Client: A glutamine on a helix of my target, the ADP-ribose glycohydrolase OARD1, lies against both CDR1 and CDR2 of my nanobody.

The target sequence is: MSGLTYREINGDLFKCQRDYSMCHCVAADLRMGRGIAVKFRNKFGQLLNLQRQNVQPGGVAVLQDQQRFIYYLITKKSSWGKPTYELLQSSLIAMRKHMISHQVPKLAMPRIGCGLDGLNWPKVKEIICQVFQADSVELVVYNYVAMK

The starting nanobody is: QVQLVESGGALVQPGGSLRLSCAASGFTLRILIMRWYRQAPGKEREWVAAILTAIGSTTYEDSVKGRFTISRDDARNTVYLQMNSLKPEDTAVYYCAAITPDTPNPGLDNPRGAHWGQGTQVTVSS

Predicted starting complex, target first:
């Protein structure tokens, strides 16, 4: 049974090939005012579209970017709050459901839930791999590389 | 062929202890969350406890914290609910639920669409 292809690379997530869909974590208030969310807000815009979806914590908001999707995992209520592993896992399940329904084969992401959000990457990685374990998808995690 | 089978329900005296089991079989996708719920006569089903299978994180409803412990035996695909200091208000049918990647509504409250067992009766009475 073919399953998940998982890898981590060093590089700039926003330079990923256009056949990769993307995801990141945000609060339900959609401020996207800090961290990597600022880059997603600036690059993809469409705030009104995201707001109209009215996604609660544990869900996913979705933008279509030509032939790919940009997934906004709603992992907390307020930008000032912290996510939980349960909300992150619920958001990942919702994203998986959309990916399967739309036959999305490739996904690029940062180390979601970490850094400012404070979750432990080894635990988050285990959750990601468990959610997608049986799926024929490729997941690539981009580790930010400081400027040389 | 997905099946959840609860067991261990019994009649016990107040202050007593009981361990429930929920054995899962037939799942083709990994179970992501195992939960216990209960339903007392004339009341709605309420959440009791949850465990995330990937990392072992546990959570509990306030009225059972300190008295109930959820645990999992990964090798047997079985979850347990250890219930101590039982009270008459703990009397209910106890159900386990499994959340998989395919579960339509994986949220904590009212998780219809999850995989459910048939329940096991716990009665706390002198």

Consultant: That is target Gln130, numbering sequentially along each chain rather than by an antibody scheme. The site is mostly helical, and the binder's CDR3 reaches target Ile93 and Arg96. All structures here are models, so every effect on binding is predicted rather than measured.

Client: Binder Ile33, in CDR1, only grazes target Gln89. Is Ile33Leu an improvement over the start?

Consultant: Yes, a predicted improvement, and it becomes the baseline. Leu33 rests against target Glu86. Moving the branch away from the backbone may let the side chain fit better.

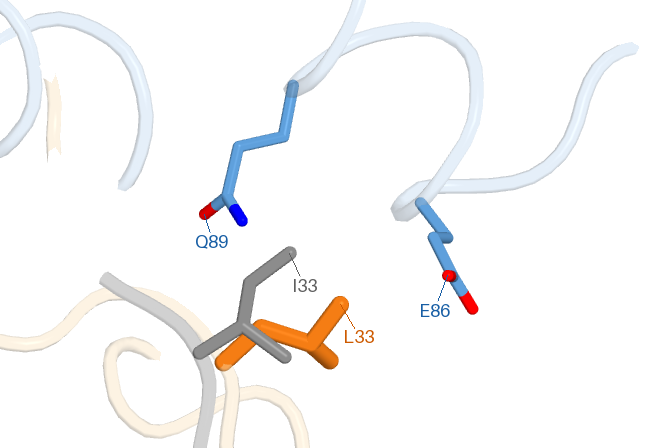
Ile33Leu is shown with target Glu86 and Gln89, the old side chain in gray, the new in orange and target residues in blue. The close-ups each come from a single predicted structure, whose polar contacts are dashed; the description keeps to bonds found in a majority of the models.

Client: Which direction does binding move with Leu33Ser, which replaces that leucine against target Glu86?

Consultant: Upward in the prediction, so the serine is kept. It hydrogen-bonds to Glu86, and a small hydroxyl plausibly suits a carboxylate better than a hydrocarbon does. Elsewhere, binder Arg35 gains a hydrogen bond to target Ser90, and binder Arg30 trades packing against target Gln130 for a bond to its backbone.

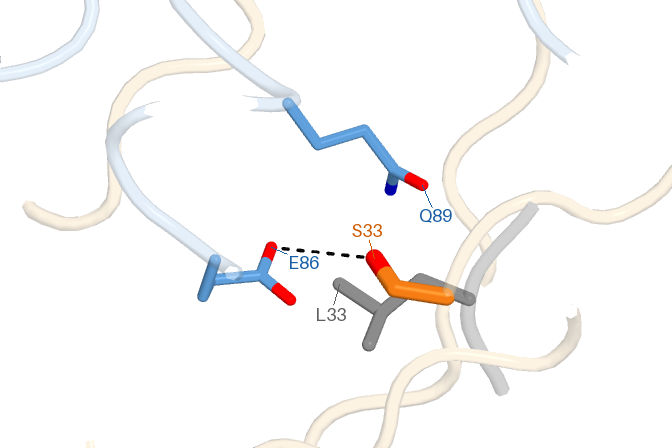
Leu33Ser is shown with target Glu86 and Gln89.

Client: Binder Pro106, in CDR3, lies against target Ser90 and Ile93, with a backbone hydrogen bond to Ser90. Is Pro106His predicted to be the better binder?

Consultant: No, predicted worse. Histidine finds no lasting contact. Proline's rigid ring probably holds the loop against the helix.

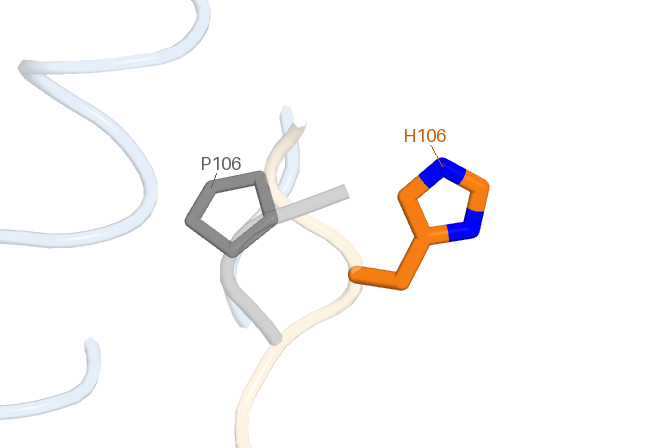
Pro106His is shown with the old binder laid onto the new pose.

Client: Binder Leu32, in CDR1, nestles among target Ile93, Gln130 and Val131, its backbone bonded to Gln89. Would Leu32Trp make the binder better?

Consultant: Probably not; it looks far worse in the model. Tryptophan keeps those contacts and reaches target Arg96, but binder Asp102 loses its salt bridge to that arginine, and binder Arg30 loses its hydrogen bond. The bulky ring seems to displace its neighbors.

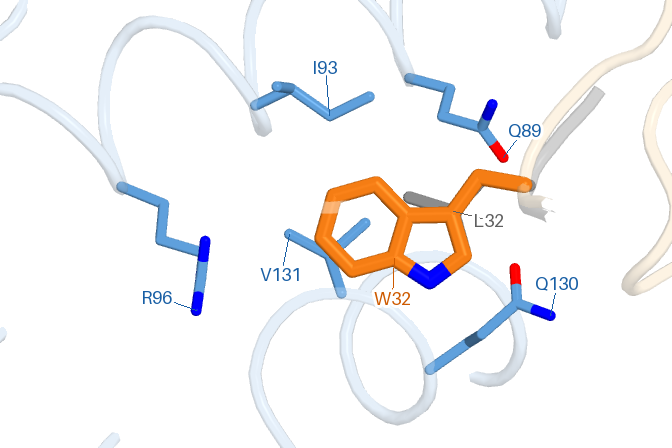
Leu32Trp is shown with target Gln89, Ile93, Arg96, Gln130 and Val131.

Client: Binder Arg30, in CDR1, bonds to the backbone of target Gln130 and leans on Gln133. Is Arg30Lys an improvement over the baseline?

Consultant: No, a predicted step backward. Lysine touches Gln130 but makes neither original interaction. Positive charge alone appears insufficient; arginine's reach and hydrogen-bonding guanidinium group probably matter.

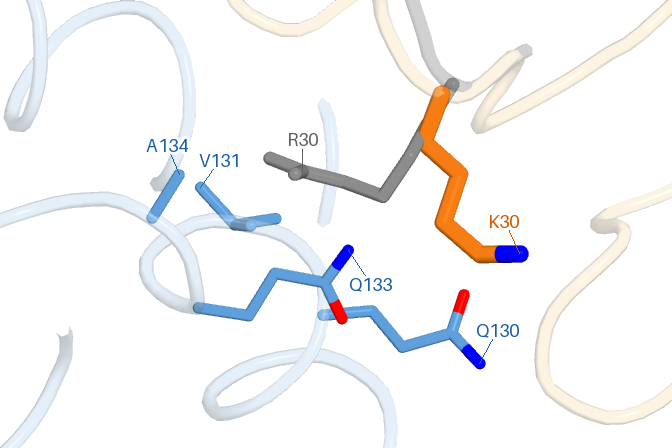
Arg30Lys is shown with target Gln130, Val131, Gln133 and Ala134.

Client: In the baseline, binder Thr53 in CDR2 and Asp109 in CDR3 have no stable target contact, while Pro104 brushes target Lys97. Which way does binding move with Thr53Val + Pro104Ile + Asp109Asn?

Consultant: Upward, as modeled, and all three join the baseline. Ile104 settles against Lys97, binder Pro106 adds target Ala94, and Val53 and Asn109 remain without steady partners. Isoleucine may suit lysine's hydrocarbon stem, but this trial cannot credit any one mutation.

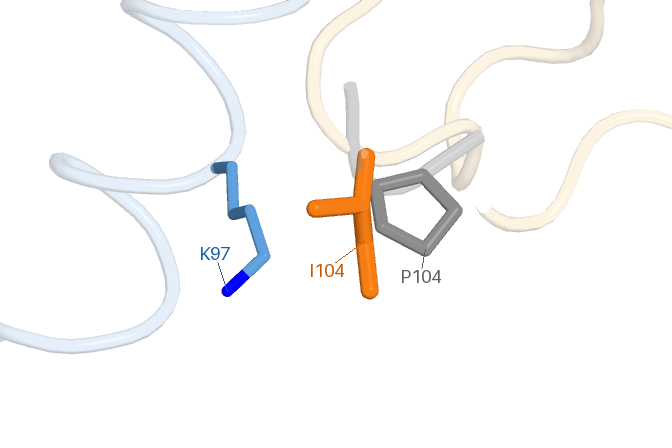
Pro104Ile is shown with target Lys97.

Client: Binder Ala54, in CDR2, touches target Gln130. Is Ala54Val predicted to bind better?

Consultant: No, predicted comparable, so alanine stays. Valine also reaches target Glu126 and Ile127, while binder Pro106 loses target Ala94. The gain and loss may cancel.

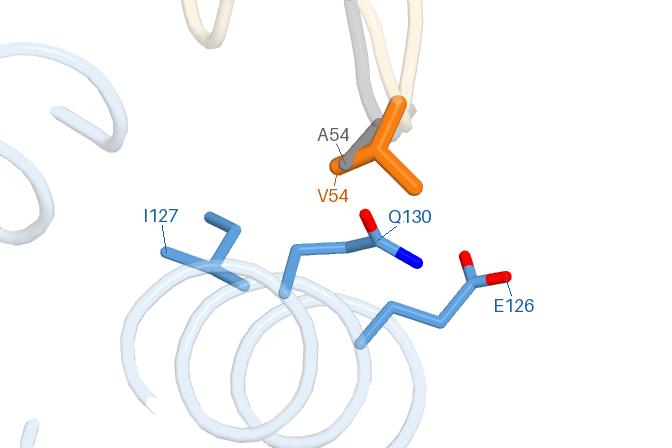
Ala54Val is shown with target Glu126, Ile127 and Gln130.

Client: Binder Ile55, in CDR2, sits against target Tyr85, Lys123, Glu126 and Ile127. In CDR3, Pro101 holds target Arg96, and Pro106 covers target Ser90, Ile93 and Ala94. Would Ile55Tyr + Pro101Asp + Pro106Ser improve the binder?

Consultant: Probably not; the prediction is far worse. Tyr55 leaves target Tyr85 and Ile127 and reaches Pro122, while Ser106 leaves its helix. Asp101 makes backbone hydrogen bonds to target Arg96 and Lys97, but binder Asp102 loses its salt bridge. The damage may be spread over both loops.

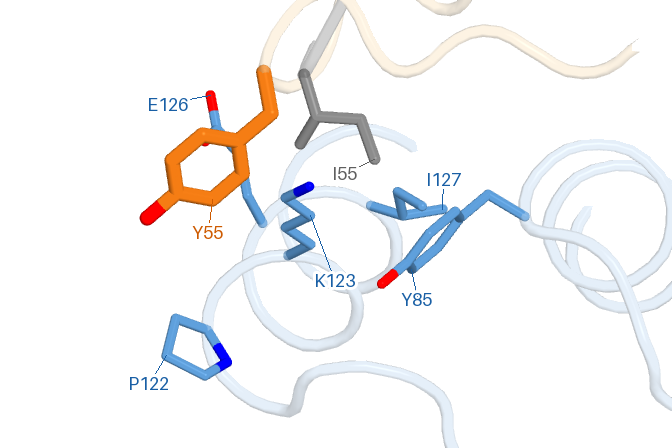
Ile55Tyr is shown with target Tyr85, Pro122, Lys123, Glu126 and Ile127.

Client: Is Pro106Val alone an improvement, replacing the ring that covers target Ser90, Ile93 and Ala94?

Consultant: No, it is computed to be a step backward. Valine makes no steady contact, although binder Asn105 now touches Ser90. A similarly sized hydrophobic group does not substitute, which suggests that proline's shape is what counts.

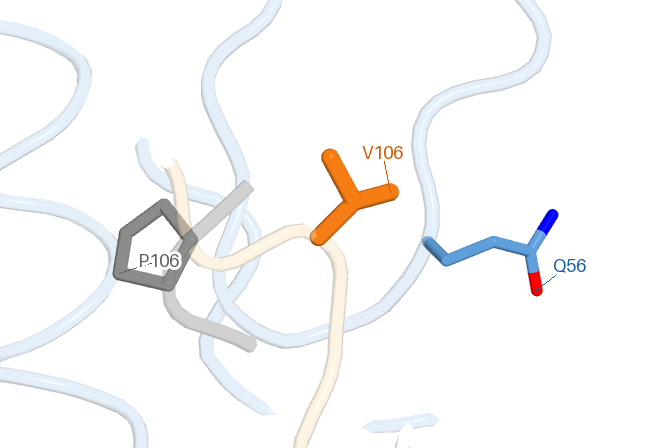
Pro106Val is shown with target Gln56, the old binder laid onto the new pose.

Client: Binder Arg30 engages target Gln130 and Gln133, while binder Pro101 and Pro106 hold target Arg96 and Ser90, respectively. Where does binding go with Arg30Lys + Pro101Leu + Pro106Val?

Consultant: Downward, by prediction. Leu101 lies against target Arg96 and Val131, but Lys30 and Val106 drop the old hydrogen bonds, and binder Asp102 loses its salt bridge. Since the lysine and valine each hurt alone, leucine's own effect is unclear.

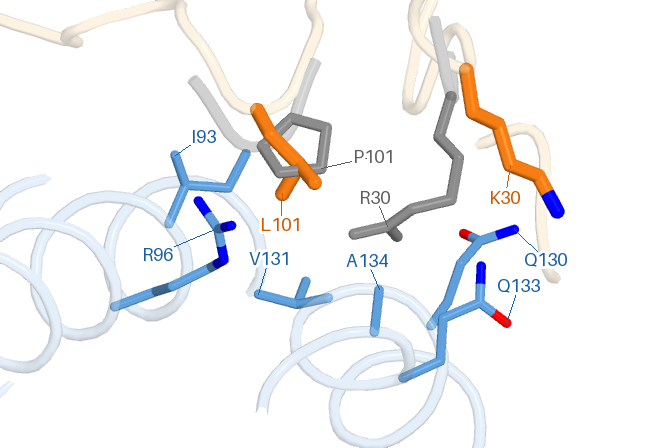
Pro101Leu + Arg30Lys is shown with target Ile93, Arg96, Gln130, Val131, Gln133 and Ala134.

Client: Binder Leu52, in CDR2, contacts target Tyr85, Glu86, Gln89 and Ile127. Is Leu52His predicted to be the better binder?

Consultant: No, predicted about equal, so leucine remains. Histidine hydrogen-bonds to Gln89 and keeps Ile127, but gives up Tyr85 and Glu86, while binder Leu32 loses its bond to Gln89. It looks like an even trade.

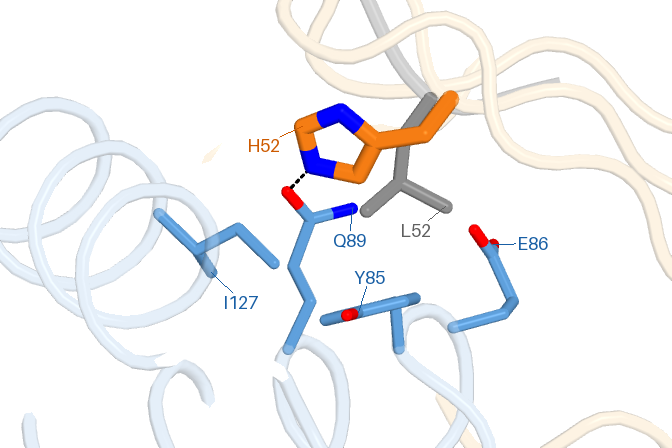
Leu52His is shown with target Tyr85, Glu86, Gln89 and Ile127.

Client: Besides holding target Gln130 and Gln133, binder Arg30 sits near another positive charge, target Arg96. Would Arg30Gly make the binder better?

Consultant: Probably not; it is expected to bind worse. Glycine has no lasting contact with the target. Any relief from repulsion is apparently outweighed by the lost interactions.

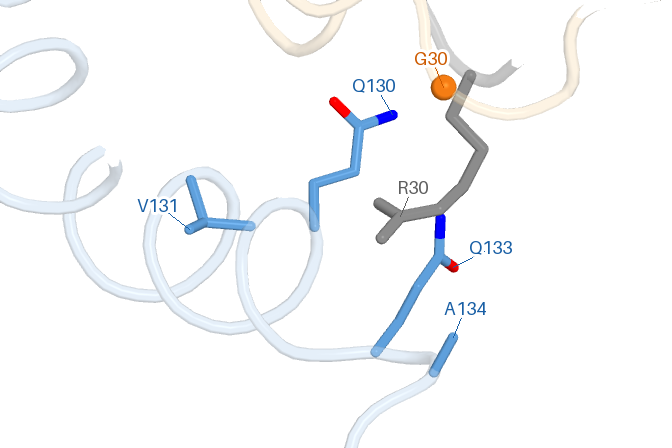
Arg30Gly is shown with target Gln130, Val131, Gln133 and Ala134.

Client: Back at binder Leu32, among target Ile93, Gln130 and Val131, is Leu32Tyr an improvement over the baseline?

Consultant: No, a step backward in the model. Tyrosine keeps that packing and bonds to the backbone of Val131, but its own backbone bond to target Gln89 disappears, as does the bond from binder Ser33 to target Glu86. As with tryptophan, a large ring seems to unsettle nearby interactions.

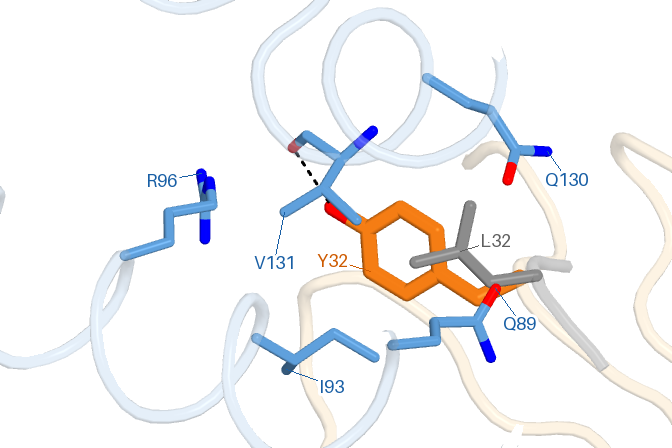
Leu32Tyr is shown with target Gln89, Ile93, Arg96, Gln130 and Val131.

Client: Binder Ser33 bonds to target Glu86, binder Ile55 lies by target Tyr85 and Ile127, and binder Pro106 holds target Ser90. Which direction does binding move with Ser33His + Ile55Thr + Pro106Leu?

Consultant: Sharply downward, as predicted. The variant cannot be placed reliably on the target, so no contacts explain the result. Altering all three loops together may remove too much support.

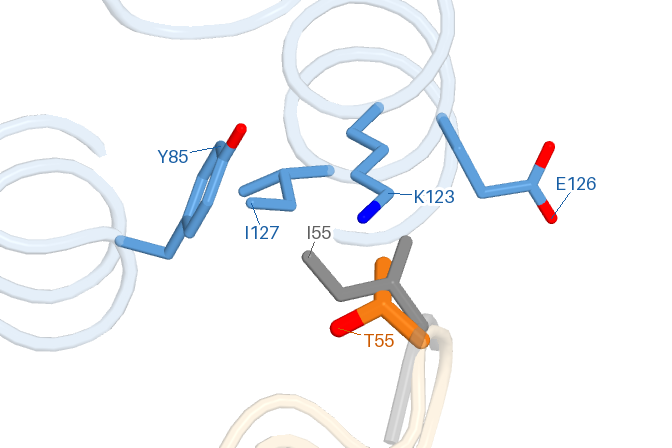
Ile55Thr is shown with target Tyr85, Lys123, Glu126 and Ile127, the variant laid onto the earlier design's pose.

Client: Is Arg30Leu predicted to bind better, with a hydrophobic group replacing the arginine at target Gln130 and Gln133?

Consultant: No, predicted worse. Leucine only skims those residues. Like lysine and glycine, it lacks the bond to the Gln130 backbone, the likely common cause.

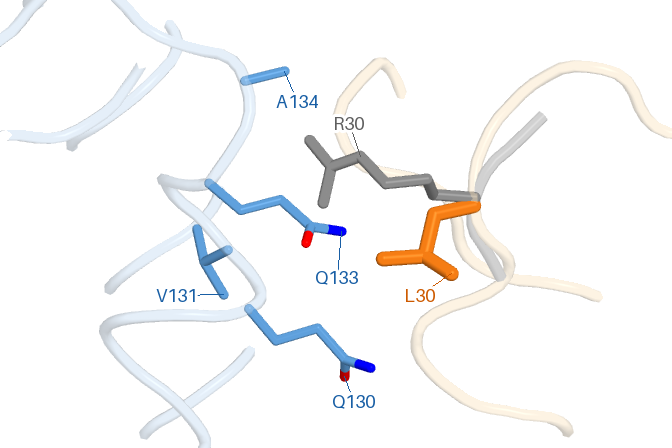
Arg30Leu is shown with target Gln130, Val131, Gln133 and Ala134.

Client: Binder Leu32 sits against target Ile93, Gln130 and Val131, binder Ser33 bonds to target Glu86, and Thr100 in CDR3 grazes target Ile93. Would Leu32Thr + Ser33Thr + Thr100Tyr make the binder better?

Consultant: Probably not; it looks far worse in the prediction. Both threonines bond to target Gln89, leaving Ile93, Val131 and Glu86 without those former partners, while Tyr100 still hardly reaches Ile93. Binder Arg30 loses its hydrogen bond and binder Asp102 its salt bridge. Lost packing may contribute, but no single mutation can be blamed.

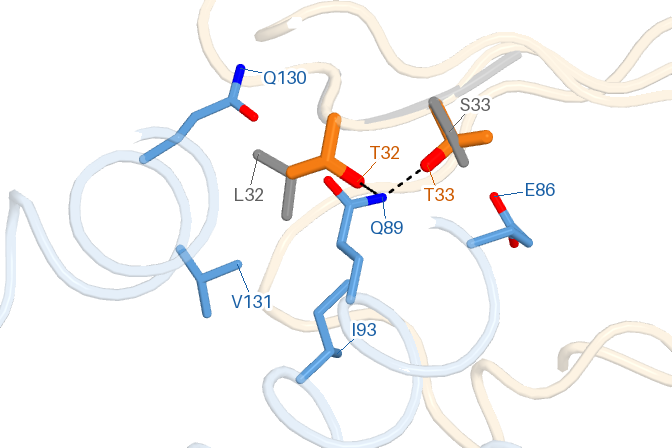
Leu32Thr + Ser33Thr is shown with target Glu86, Gln89, Ile93, Gln130 and Val131.

Client: Which design comes out best overall?

Consultant: The one carrying Ile33Ser + Thr53Val + Pro104Ile + Asp109Asn. It is predicted to bind far better than the start, with a confidently modeled interface.

Its sequence is: QVQLVESGGALVQPGGSLRLSCAASGFTLRILSMRWYRQAPGKEREWVAAILVAIGSTTYEDSVKGRFTISRDDARNTVYLQMNSLKPEDTAVYYCAAITPDTINPGLNNPRGAHWGQGTQVTVSS

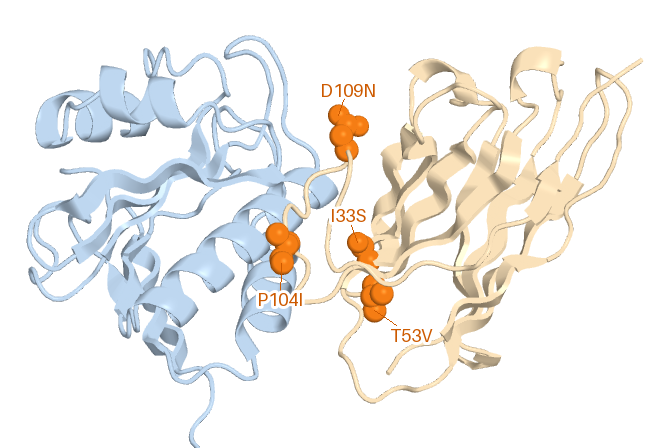
The final complex shows the target in pale blue and the binder in pale orange, with side chains that differ from the start as orange spheres.

Client: What does this target want from a binder?

Consultant: In CDR1, the predictions favor arginine at 30 to reach the backbone of target Gln130, a medium aliphatic leucine at 32 against target Ile93 and Val131, and a small hydrogen-bonding serine at 33 for target Glu86, which also forms a salt bridge with binder Arg35.

In CDR3, they favor rigid Pro106 against target Ser90, Ile93 and Ala94. Binder Asp102 paired with target Arg96, binder Ile104 on target Lys97 and CDR2's hydrophobic Ile55 by target Tyr85 and Ile127 also look useful, though no trial isolates them. Binder positions 52 and 54 accept histidine and valine, respectively, without gain.

The predictions argue against large aromatics at binder position 32 and against replacing binder Arg30 or Pro106. At this site, a new contact seems worth little when it costs an established hydrogen bond or salt bridge.